Reading a nanobody interface on a helical bacterial target

The target is a bAvd-like domain-containing protein from Bacteria, and the sequence shown may be one domain of it. The binder is a nanobody, a single antibody domain that reaches its target mainly through three loops, CDR1, CDR2 and CDR3. Residues are numbered sequentially along each chain shown. Structures and verdicts alike are a model's computed view of the interface; nothing here is a laboratory measurement.

Target sequence: MKESPIFVKTFDLLKWVIGHTEKFPKTQRFFLAKRINDALFDFYELIGEAAKIKERQIVLLQQADVRLQRLKHYFRLALELRYVSFDQYTFLVKDAGEVGRLLGGWMKSLDNTRNHREGGSAGQR

Starting nanobody: QVQLVESGGGSVQAGGSLRLSCAASGYIDSYITVAWFRQAPGKGDERVAVILKVDGLTNYADSVKGRFTISQDNAKNTVYLQMNSLKPEDTALYYCASGNIDSGGEWIYNWGQGTQVTVSS

Computed backbone of the complex, before any changes:
Amino acid sequence: MKESPIFVKTFDLLKWVIGHTEKFPKTQRFFLAKRINDALFDFYELIGEAAKIKERQIVLLQQADVRLQRLKHYFRLALELRYVSFDQYTFLVKDAGEVGRLLGGWMKSLDNTRNHREGGSAGQR
Amino acid sequence: QVQLVESGGGSVQAGGSLRLSCAASGYIDSYITVAWFRQAPGKGDERVAVILKVDGLTNYADSVKGRFTISQDNAKNTVYLQMNSLKPEDTALYYCASGNIDSGGEWIYNWGQGTQVTVSS
Repeated sequence: MKESPIFVKTFDLLKWVIGHTEKFPKTQRFFLAKRINDALFDFYELIGEAAKIKERQIVLLQQADVRLQRLKHYFRLALELRYVSFDQYTFLVKDAGEVGRLLGGWMKSLDNTRNHREGGSAGQR
Repeated sequence: QVQLVESGGGSVQAGGSLRLSCAASGYIDSYITVAWFRQAPGKGDERVAVILKVDGLTNYADSVKGRFTISQDNAKNTVYLQMNSLKPEDTALYYCASGNIDSGGEWIYNWGQGTQVTVSS
């Protein structure tokens, strides 16, 4: 089993995030906490699918990027509602940023690979 | 490593204002926050203000809230601390620090040399 950094980092982030959202007020566990957790689970699943389904890799990674942005936005809301501290928000942004850079590198490598291997389909996205 | 150079310290009368600057150079992509700390004689360090580089979000110690404002100019890699309504209690050596978080979740700071602020009554 290959342990790519993006999968390792995302799994560690899942553990950290769940450990914080489970402490949200009861009224938010099915709302804001769920939205945060779902965004990160969706991200993890999308990058897993991208690793297996080569013909859809770039589309799946773009959808993953959307989920990562949702995660950051909802965690910012948690900060403003005082469910997390500034330092906890900073940790999330740091780790999500690292995951985002790995994602960006993965997407960039697909553009380079397509350019070297296929050479031809200009305008195809 | 990032290098930090503080400036703008000095002496001022109570009620006055000062603006501190923290210029960063070197590995400027290695940090995620810049914070201002202060150390008064015989006291421990206090983080008075912090700014998150990516989105400019700020946080302040209660002791300076409403009087101090941290800001950044990312084009110049410089962070400012505007200090208004200064009190003698604000007298301290002020340090800027670039911050990151290690893999264990602990803060790692890279410190400047500090600049003295003295507020006379």

The starting nanobody sits across target helices, on a surface that mixes greasy residues (Phe86, Phe91, Val93) with charged ones (Arg76, Asp87, Lys94). From CDR1, binder Ile32 rests on target Thr90 and Lys94. From CDR2, Val50 and Asn59 touch target Phe86, Leu52 covers Tyr89 and Val93, and Leu57 lies among Arg76, Leu79, Phe86 and Tyr89. Asp55 forms a salt bridge with Arg76 and a hydrogen bond to Tyr89. From CDR3, Ile101 meets Phe91 and Lys94, with a backbone hydrogen bond to Lys94, while Trp107 covers Asp87 and Thr90. Framework residue Arg47 pairs with target Asp87. This design is the first incumbent, and each mutant is compared with the incumbent of its moment.

Mutant 1. Q: What happens when CDR3 residue Ile101 becomes a large, polar-tipped aromatic, Ile101Tyr?
A: The mutant is expected to be a weaker binder, so the starting design remains the incumbent. Ile101 packs against target Phe91 and Lys94 and makes a backbone hydrogen bond to Lys94. The model finds no dependable placement for Tyr101, so its new contacts cannot be read. Tyrosine's extra bulk may fit poorly where isoleucine sat.

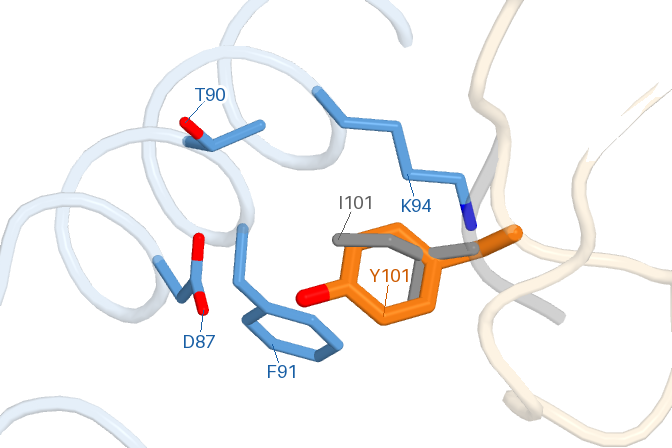
Close-up of Ile101Tyr with target Asp87, Thr90, Phe91 and Lys94; the old side chain is gray, the new one orange and the target's residues blue. Here and below, any dashes link polar atoms that lie close in one sampled model; the text follows the consensus of the predictions, so the two can differ.

Mutant 2. Q: How does CDR2 respond to two mutations together, Asp55Ser and Thr58Ile?
A: This pair is predicted to diminish binding by a wide margin, and neither mutation is kept. Asp55 holds target Arg76 through a salt bridge and hydrogen-bonds to Tyr89, whereas Thr58 only grazes Phe86. Serine carries no charge to pair with Arg76, which probably contributes. Neither new residue is placed reliably, and the two effects are not separated.

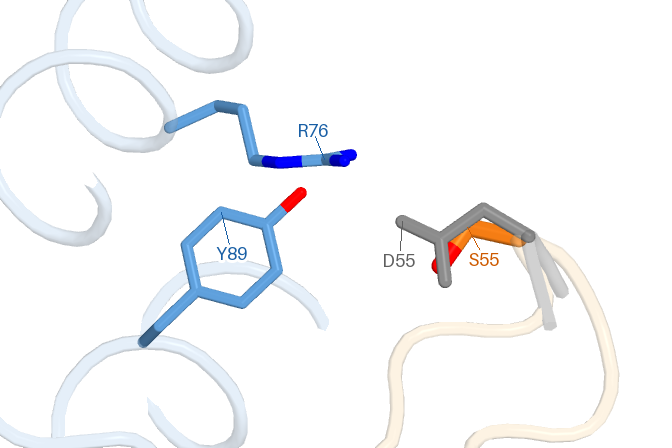
Close-up of Asp55Ser laid onto the earlier design's pose, with target Arg76 and Tyr89.

Mutant 3. Q: In CDR1, what does a flat aromatic ring do in place of a branched aliphatic chain, Ile32Phe?
A: The modelled interface improves, and Phe32 is carried forward in a new incumbent. Ile32 touched target Thr90 and Lys94; Phe32 touches both and adds Val93. In CDR3, Asn100 now meets Lys94, Ile101 reaches Asp87, and the backbone of Ser103 hydrogen-bonds to Trp16. A likely reason is the ring's larger nonpolar surface.

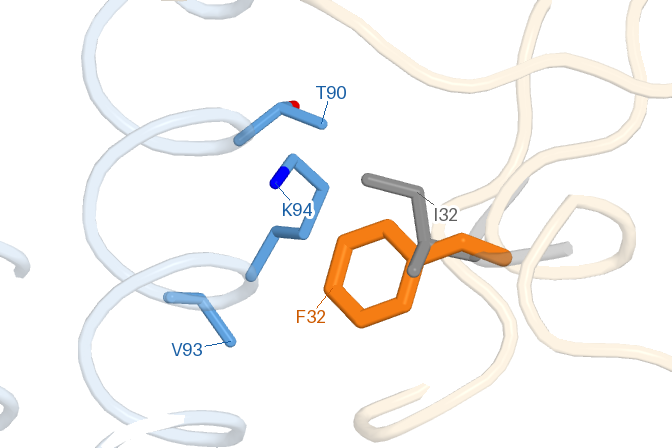
Close-up of Ile32Phe with target Thr90, Val93 and Lys94.

Mutant 4. Q: What if two tyrosines arrive at once, Phe32Tyr in CDR1 and Leu52Tyr in CDR2?
A: The double mutant is predicted to destabilize the complex strongly, and the incumbent keeps Phe32 and Leu52. Phe32 had covered target Thr90, Val93 and Lys94, and Leu52 had covered Tyr89 and Val93. Neither tyrosine settles into a trustworthy position. Polar hydroxyls added to greasy contacts could be part of the cost, but the model does not show which mutation matters more.

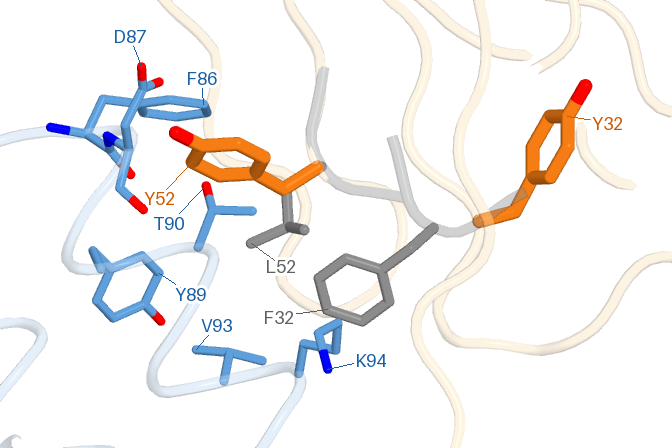
Close-up of Leu52Tyr and Phe32Tyr laid onto the earlier design's pose, with target Phe86, Asp87, Tyr89, Thr90, Val93 and Lys94.

Mutant 5. Q: Can Asp29Tyr in CDR1 be combined with Leu57Tyr in CDR2?
A: A much weaker binder is expected, and both mutations are dropped. Asp29 has no lasting target contact in this incumbent, but Leu57 lies against target Arg76, Phe86 and Tyr89. The computed positions of both tyrosines are uncertain. Tyrosine is bulkier than leucine and may not fit at 57, although the joint result cannot be pinned on that position.

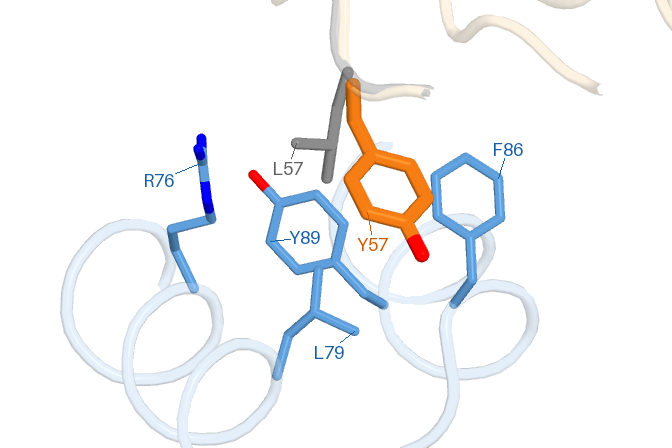
Close-up of Leu57Tyr laid onto the earlier design's pose, with target Arg76, Leu79, Phe86 and Tyr89.

Mutant 6. Q: What does a slightly larger aliphatic side chain do in CDR2, Val50Ile?
A: It is predicted to boost binding, and Ile50 joins Phe32 in the new incumbent. Both valine and isoleucine pack on target Phe86, so the gain may come from isoleucine's extra nonpolar surface. CDR1 changes too: Asp29 forms a salt bridge with Arg101, and Tyr31 now lies against Val93 and Lys94. Phe32, in turn, gives up its contacts with Thr90 and Val93.

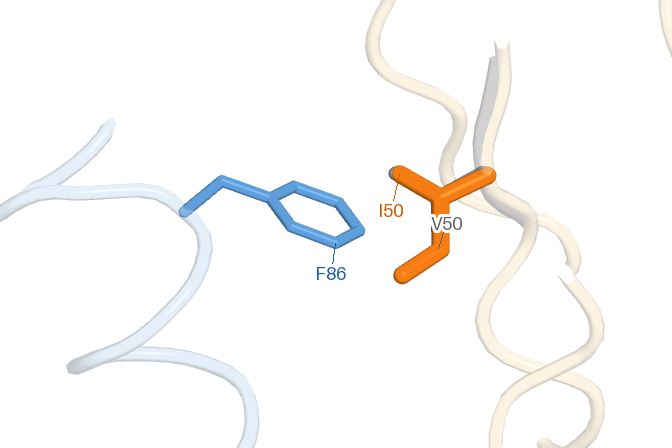
Close-up of Val50Ile with target Phe86.

Mutant 7. Q: Within CDR3, what follows from Ile101Leu together with Ser103Pro?
A: The modelled interface deteriorates badly, leaving the incumbent in place. Leu101 keeps target Thr90 and Phe91, loses Asp87 and gains Lys94. Ser103 had a backbone hydrogen bond to Trp16 and packed on Phe91; Pro103 loses the bond and merely brushes Phe91. Proline's ring restricts the backbone, a plausible reason for that loss. The Asp29 to Arg101 salt bridge also goes, while Trp107 gains contact with Thr90. The two mutations remain entangled.

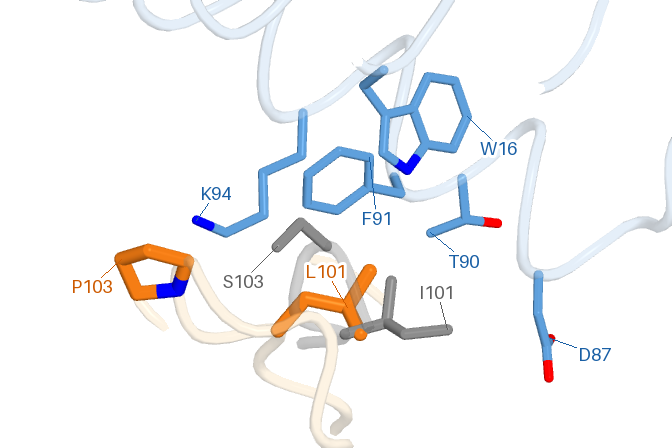
Close-up of Ile101Leu and Ser103Pro with target Trp16, Asp87, Thr90, Phe91 and Lys94.

Mutant 8. Q: Tyr31Phe removes one hydroxyl in CDR1, and Leu52Met swaps one nonpolar chain for another in CDR2. What is their joint effect?
A: Together they are predicted to diminish binding, and neither is adopted. Tyr31 had packed on target Val93, Lys94, Gly97 and Arg101, but Phe31 keeps no stable contact. Met52 actually touches more, adding Phe86 and Thr90 to Tyr89 and Val93. The salt bridge from Asp29 to Arg101 disappears. Losing the tyrosine's polar group may loosen CDR1, though the pair is not untangled.

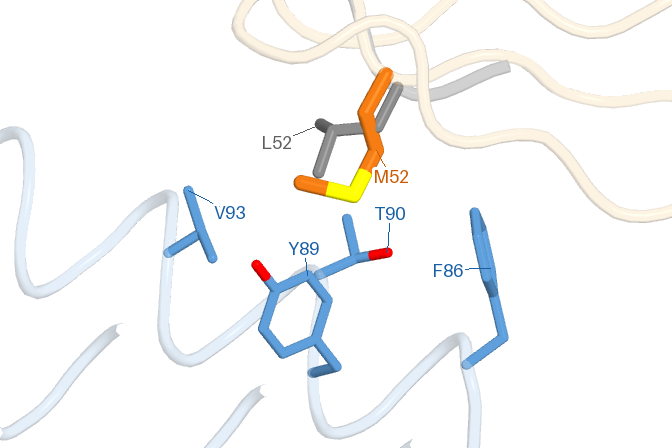
Close-up of Leu52Met with target Phe86, Tyr89, Thr90 and Val93.

Mutant 9. Q: How does the interface take Leu52Phe in CDR2 alongside Asn100Arg in CDR3?
A: Poorly: the complex is predicted to be strongly destabilized, and the incumbent stands. Leu52 had packed on target Tyr89 and Val93, and Asn100 on Lys94. Neither replacement has a position the model can vouch for. Arginine would bring positive charge toward positive Lys94, a probable penalty, but the larger ring at 52 could matter as well.

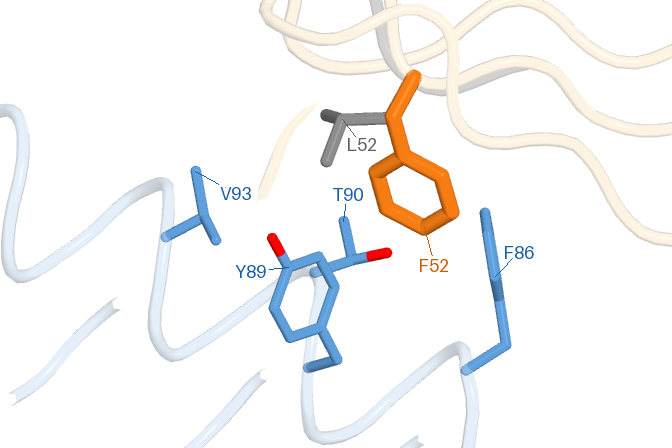
Close-up of Leu52Phe laid onto the earlier design's pose, with target Phe86, Tyr89, Thr90 and Val93.

Mutant 10. Q: Ile101Tyr returns, now in a binder carrying Phe32 and Ile50. Does the new background change the answer?
A: The mutant is expected to be a far weaker binder, a larger drop than on the starting design. Ile101 now packs on target Asp87, Thr90 and Phe91, so there is more contact to disturb. Tyr101 again lacks a clear placement. Its size remains a reasonable suspect, and Ile101 stays.

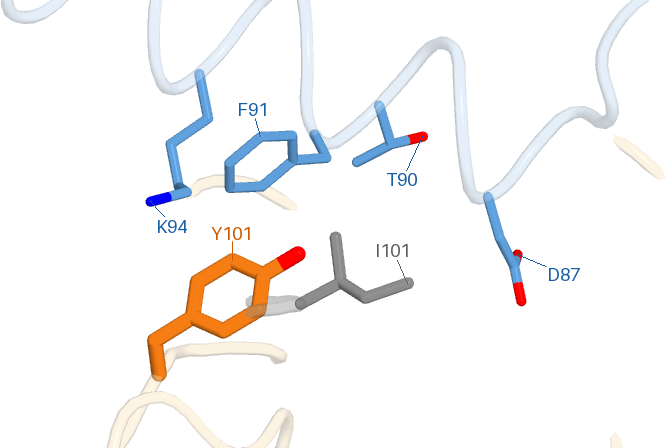
Close-up of Ile101Tyr laid onto the earlier design's pose, with target Asp87, Thr90, Phe91 and Lys94.

Mutant 11. Q: What do a negative charge and a long, flexible nonpolar chain do in CDR3, Asn100Glu with Ser103Met?
A: The pair is predicted to stabilize the complex, and both mutations enter the new incumbent. Met103 keeps the backbone hydrogen bond to target Trp16 and packs on Asp12, Trp16 and Phe91, where Ser103 packed only on Phe91. Glu100 has just a faint contact with Lys94, less than Asn100 had. Trp107 gains Thr90. Methionine's added nonpolar surface is a likely help, but Glu100's share is unknown.

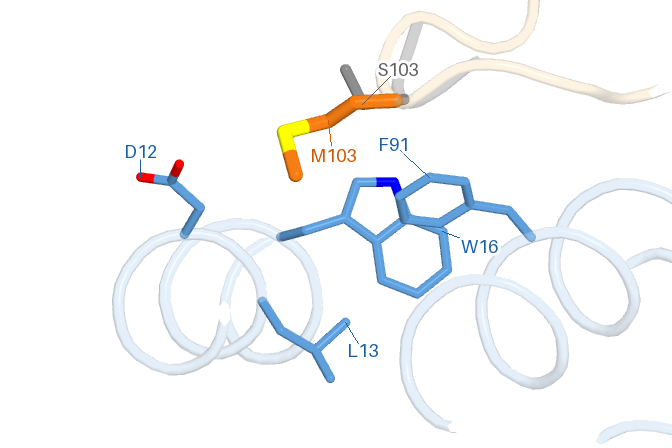
Close-up of Ser103Met with target Asp12, Leu13, Trp16 and Phe91.

Mutant 12. Q: What if CDR3 loses a negative charge through Asp102Asn?
A: Predicted binding is essentially unchanged, and the incumbent keeps Asp102. Both residues make only marginal contact with target Phe91, which fits the flat result. Glu100 now forms a salt bridge with Lys94, yet this brings no evident overall gain.

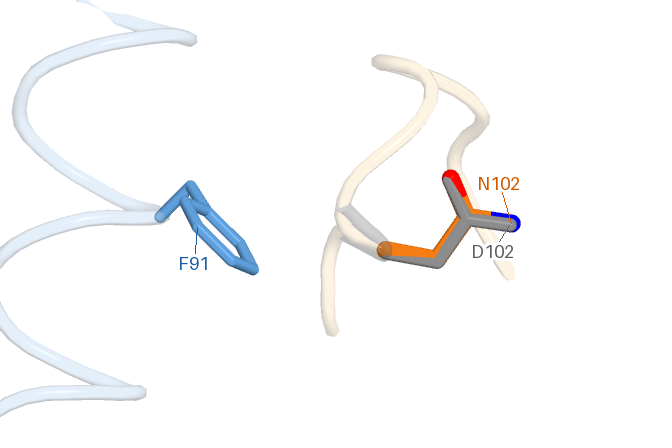
Close-up of Asp102Asn with target Phe91.

Mutant 13. Q: What is the combined effect of Ser30Lys in CDR1 and Ile101Tyr in CDR3?
A: The modelled interface deteriorates sharply, and neither mutation is retained. Tyr101 is placed this time, touching target Asp87 and Phe91 but losing Thr90. Met103 loses its backbone hydrogen bond to Trp16, and Trp107 loses both its hydrogen bond to and its packing on Asp87. Lys30 gives up Ser30's slight contact with Arg101. Ile101Tyr also fared worse alone on earlier incumbents, so tyrosine's bulk may again be disruptive.

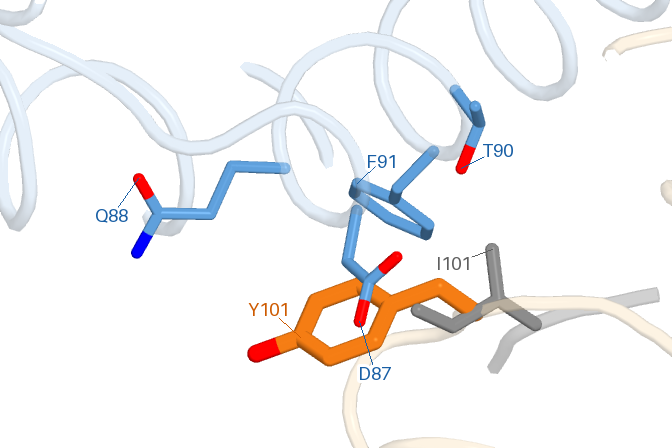
Close-up of Ile101Tyr with target Asp87, Gln88, Thr90 and Phe91.

Mutant 14. Q: With no other mutation alongside it, what does Leu52Phe do in CDR2?
A: It is predicted to diminish binding greatly, so Leu52 remains. Phe52 touches the same target residues as leucine: Tyr89, Thr90 and Val93. The losses lie in CDR3, where Ile101 and Trp107 both leave Thr90 and Met103 loses its backbone hydrogen bond to Trp16. A new salt bridge from Glu100 to Lys94 does not make up for them. The bulkier ring may push neighbors out of place.

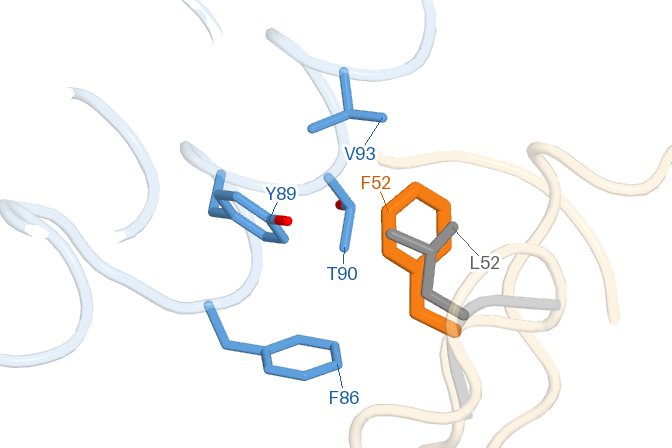
Close-up of Leu52Phe with target Phe86, Tyr89, Thr90 and Val93.

Mutant 15. Q: And Ser30Lys by itself, placing a positive charge in CDR1?
A: No meaningful change in binding is predicted, and the incumbent keeps Ser30. Serine and lysine alike only skim target Arg101, so little depends on this side chain. The Glu100 to Lys94 salt bridge appears again without a visible benefit. This near-neutral result makes Ile101Tyr the likelier source of the drop when the two were combined.

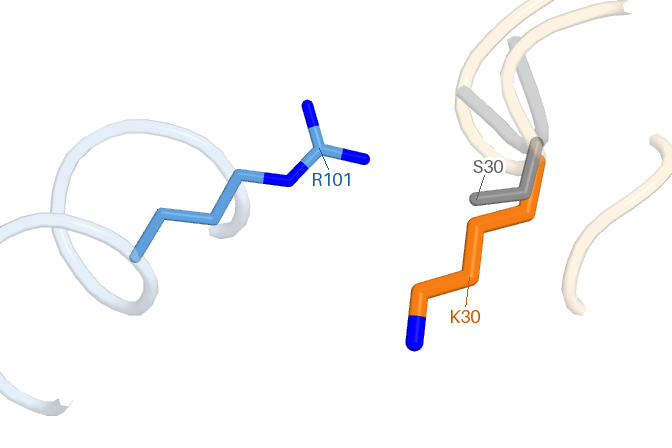
Close-up of Ser30Lys with target Arg101.

Mutant 16. Q: Can a polar side chain of moderate length serve in CDR2, Leu52Gln?
A: A far weaker binder is expected, and the mutation is not kept. Gln52 gains a hydrogen bond to target Thr90 and still packs on Thr90 and Val93, but it loses Tyr89. Elsewhere the Asp29 to Arg101 salt bridge, Tyr31's contact with Val93 and Trp107's contact with Thr90 vanish. Glutamine's polarity probably suits this greasy patch less well than leucine.

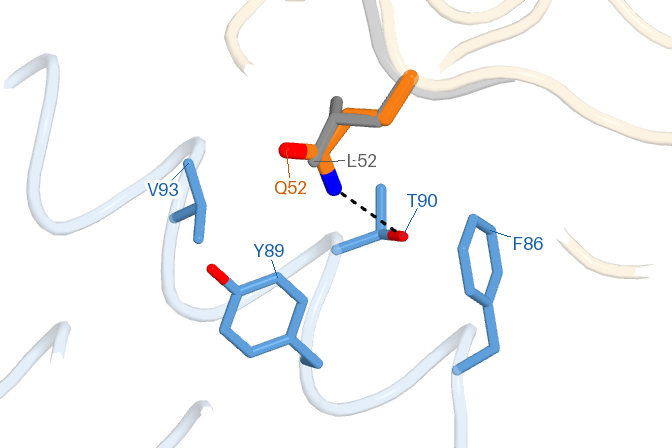
Close-up of Leu52Gln with target Phe86, Tyr89, Thr90 and Val93.

Mutant 17. Q: What if charges change in two loops, Tyr31Asp in CDR1 and Asp55Arg in CDR2?
A: The complex is predicted to be heavily destabilized, and both original residues stay. Tyr31 had packed on target Val93, Lys94, Gly97 and Arg101, while Asp55 hydrogen-bonded to Tyr89. The model cannot place either new side chain with confidence. Arg55 would put positive charge near Arg76, a likely source of repulsion, but the mutations are not tested apart.

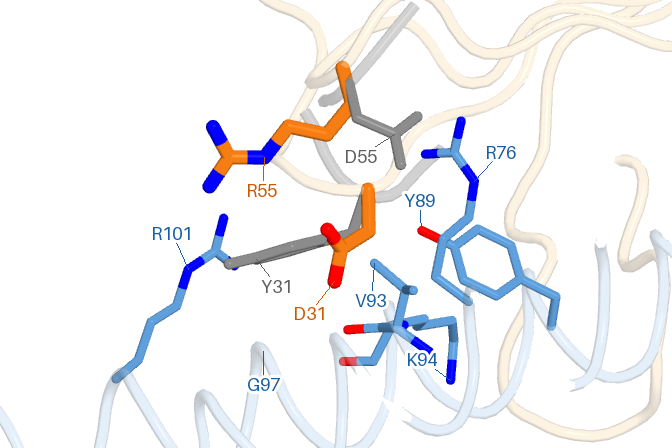
Close-up of Tyr31Asp and Asp55Arg laid onto the earlier design's pose, with target Arg76, Tyr89, Val93, Lys94, Gly97 and Arg101.

Mutant 18. Q: How does CDR1 fare when its aromatic residue becomes a positively charged chain, Tyr31Lys?
A: Binding is predicted to fall steeply, and the incumbent is unchanged. Lys31 packs only on target Gly97, losing Val93, Lys94 and Arg101 as packing partners, and its charge sits close to that of Arg101. Repulsion is a plausible cause. Leu52 also loses Val93. Asp55 regains a salt bridge with Arg76, but that does not rescue the prediction.

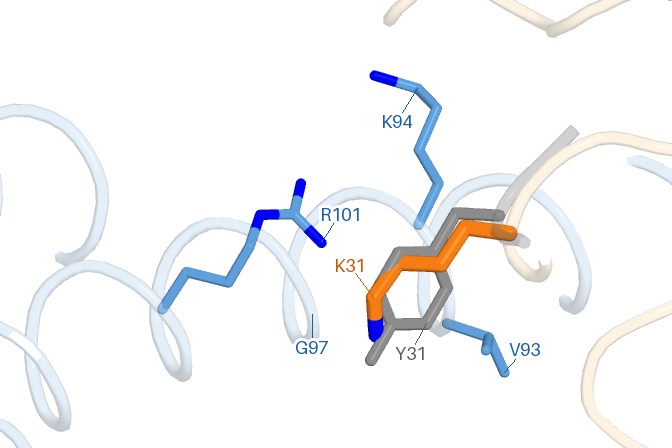
Close-up of Tyr31Lys with target Val93, Lys94, Gly97 and Arg101.

The overall best is the incumbent formed by Ile32Phe, Val50Ile, Asn100Glu and Ser103Met, predicted to be a far stronger binder than the starting design.

Final nanobody: QVQLVESGGGSVQAGGSLRLSCAASGYIDSYFTVAWFRQAPGKGDERVAIILKVDGLTNYADSVKGRFTISQDNAKNTVYLQMNSLKPEDTALYYCASGEIDMGGEWIYNWGQGTQVTVSS

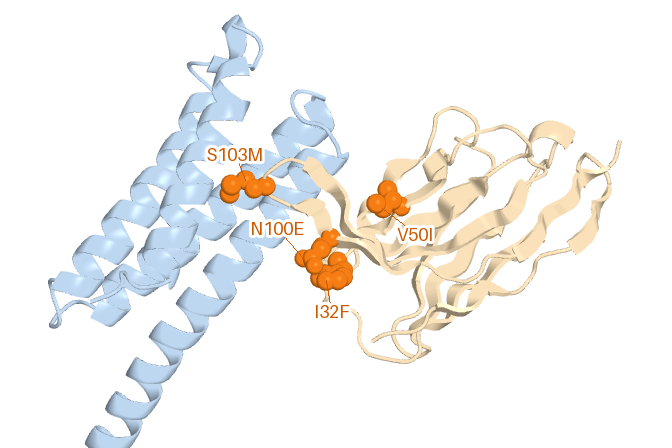
The whole final complex, with the target pale blue, the binder pale orange and the side chains that differ from the start as orange spheres.

What does this target want from a binder? The predictions favor nonpolar side chains of the right size in the middle of the interface. At 52, leucine outlasts tyrosine, methionine, phenylalanine and glutamine; the clearest evidence is against phenylalanine and glutamine, which were tested alone. At 101, isoleucine is favored over tyrosine, while leucine was seen only beside Ser103Pro. Isoleucine at 50 suits target Phe86, and leucine at 57 is worth keeping, though its one replacement came with another mutation.

At the edges, Tyr31 spans Val93, Lys94, Gly97 and Arg101. Lysine there is clearly disfavored; phenylalanine and aspartate also lost, but in pairs. Near Trp16 and Phe91, methionine at 103 looks useful and proline doubtful, again from paired mutations. Phenylalanine at 32 helped when introduced, although it is not among the main contacts of the final model.

Charge should complement the target. Asp29 faces Arg101, Arg47 faces Asp87, and an acid at 55 suits the neighborhood of Arg76 and Tyr89, with the caution that 55 was never changed alone. Trp107, never mutated, covers Asp87 and Thr90. Positions 30 and 102 tolerate the changes tried. The predictions advise against extra bulk at 52 or 101, and against positive charge beside Arg101. They also warn against counting on a single new polar contact: the Glu100 to Lys94 salt bridge appeared in mutants that did not improve.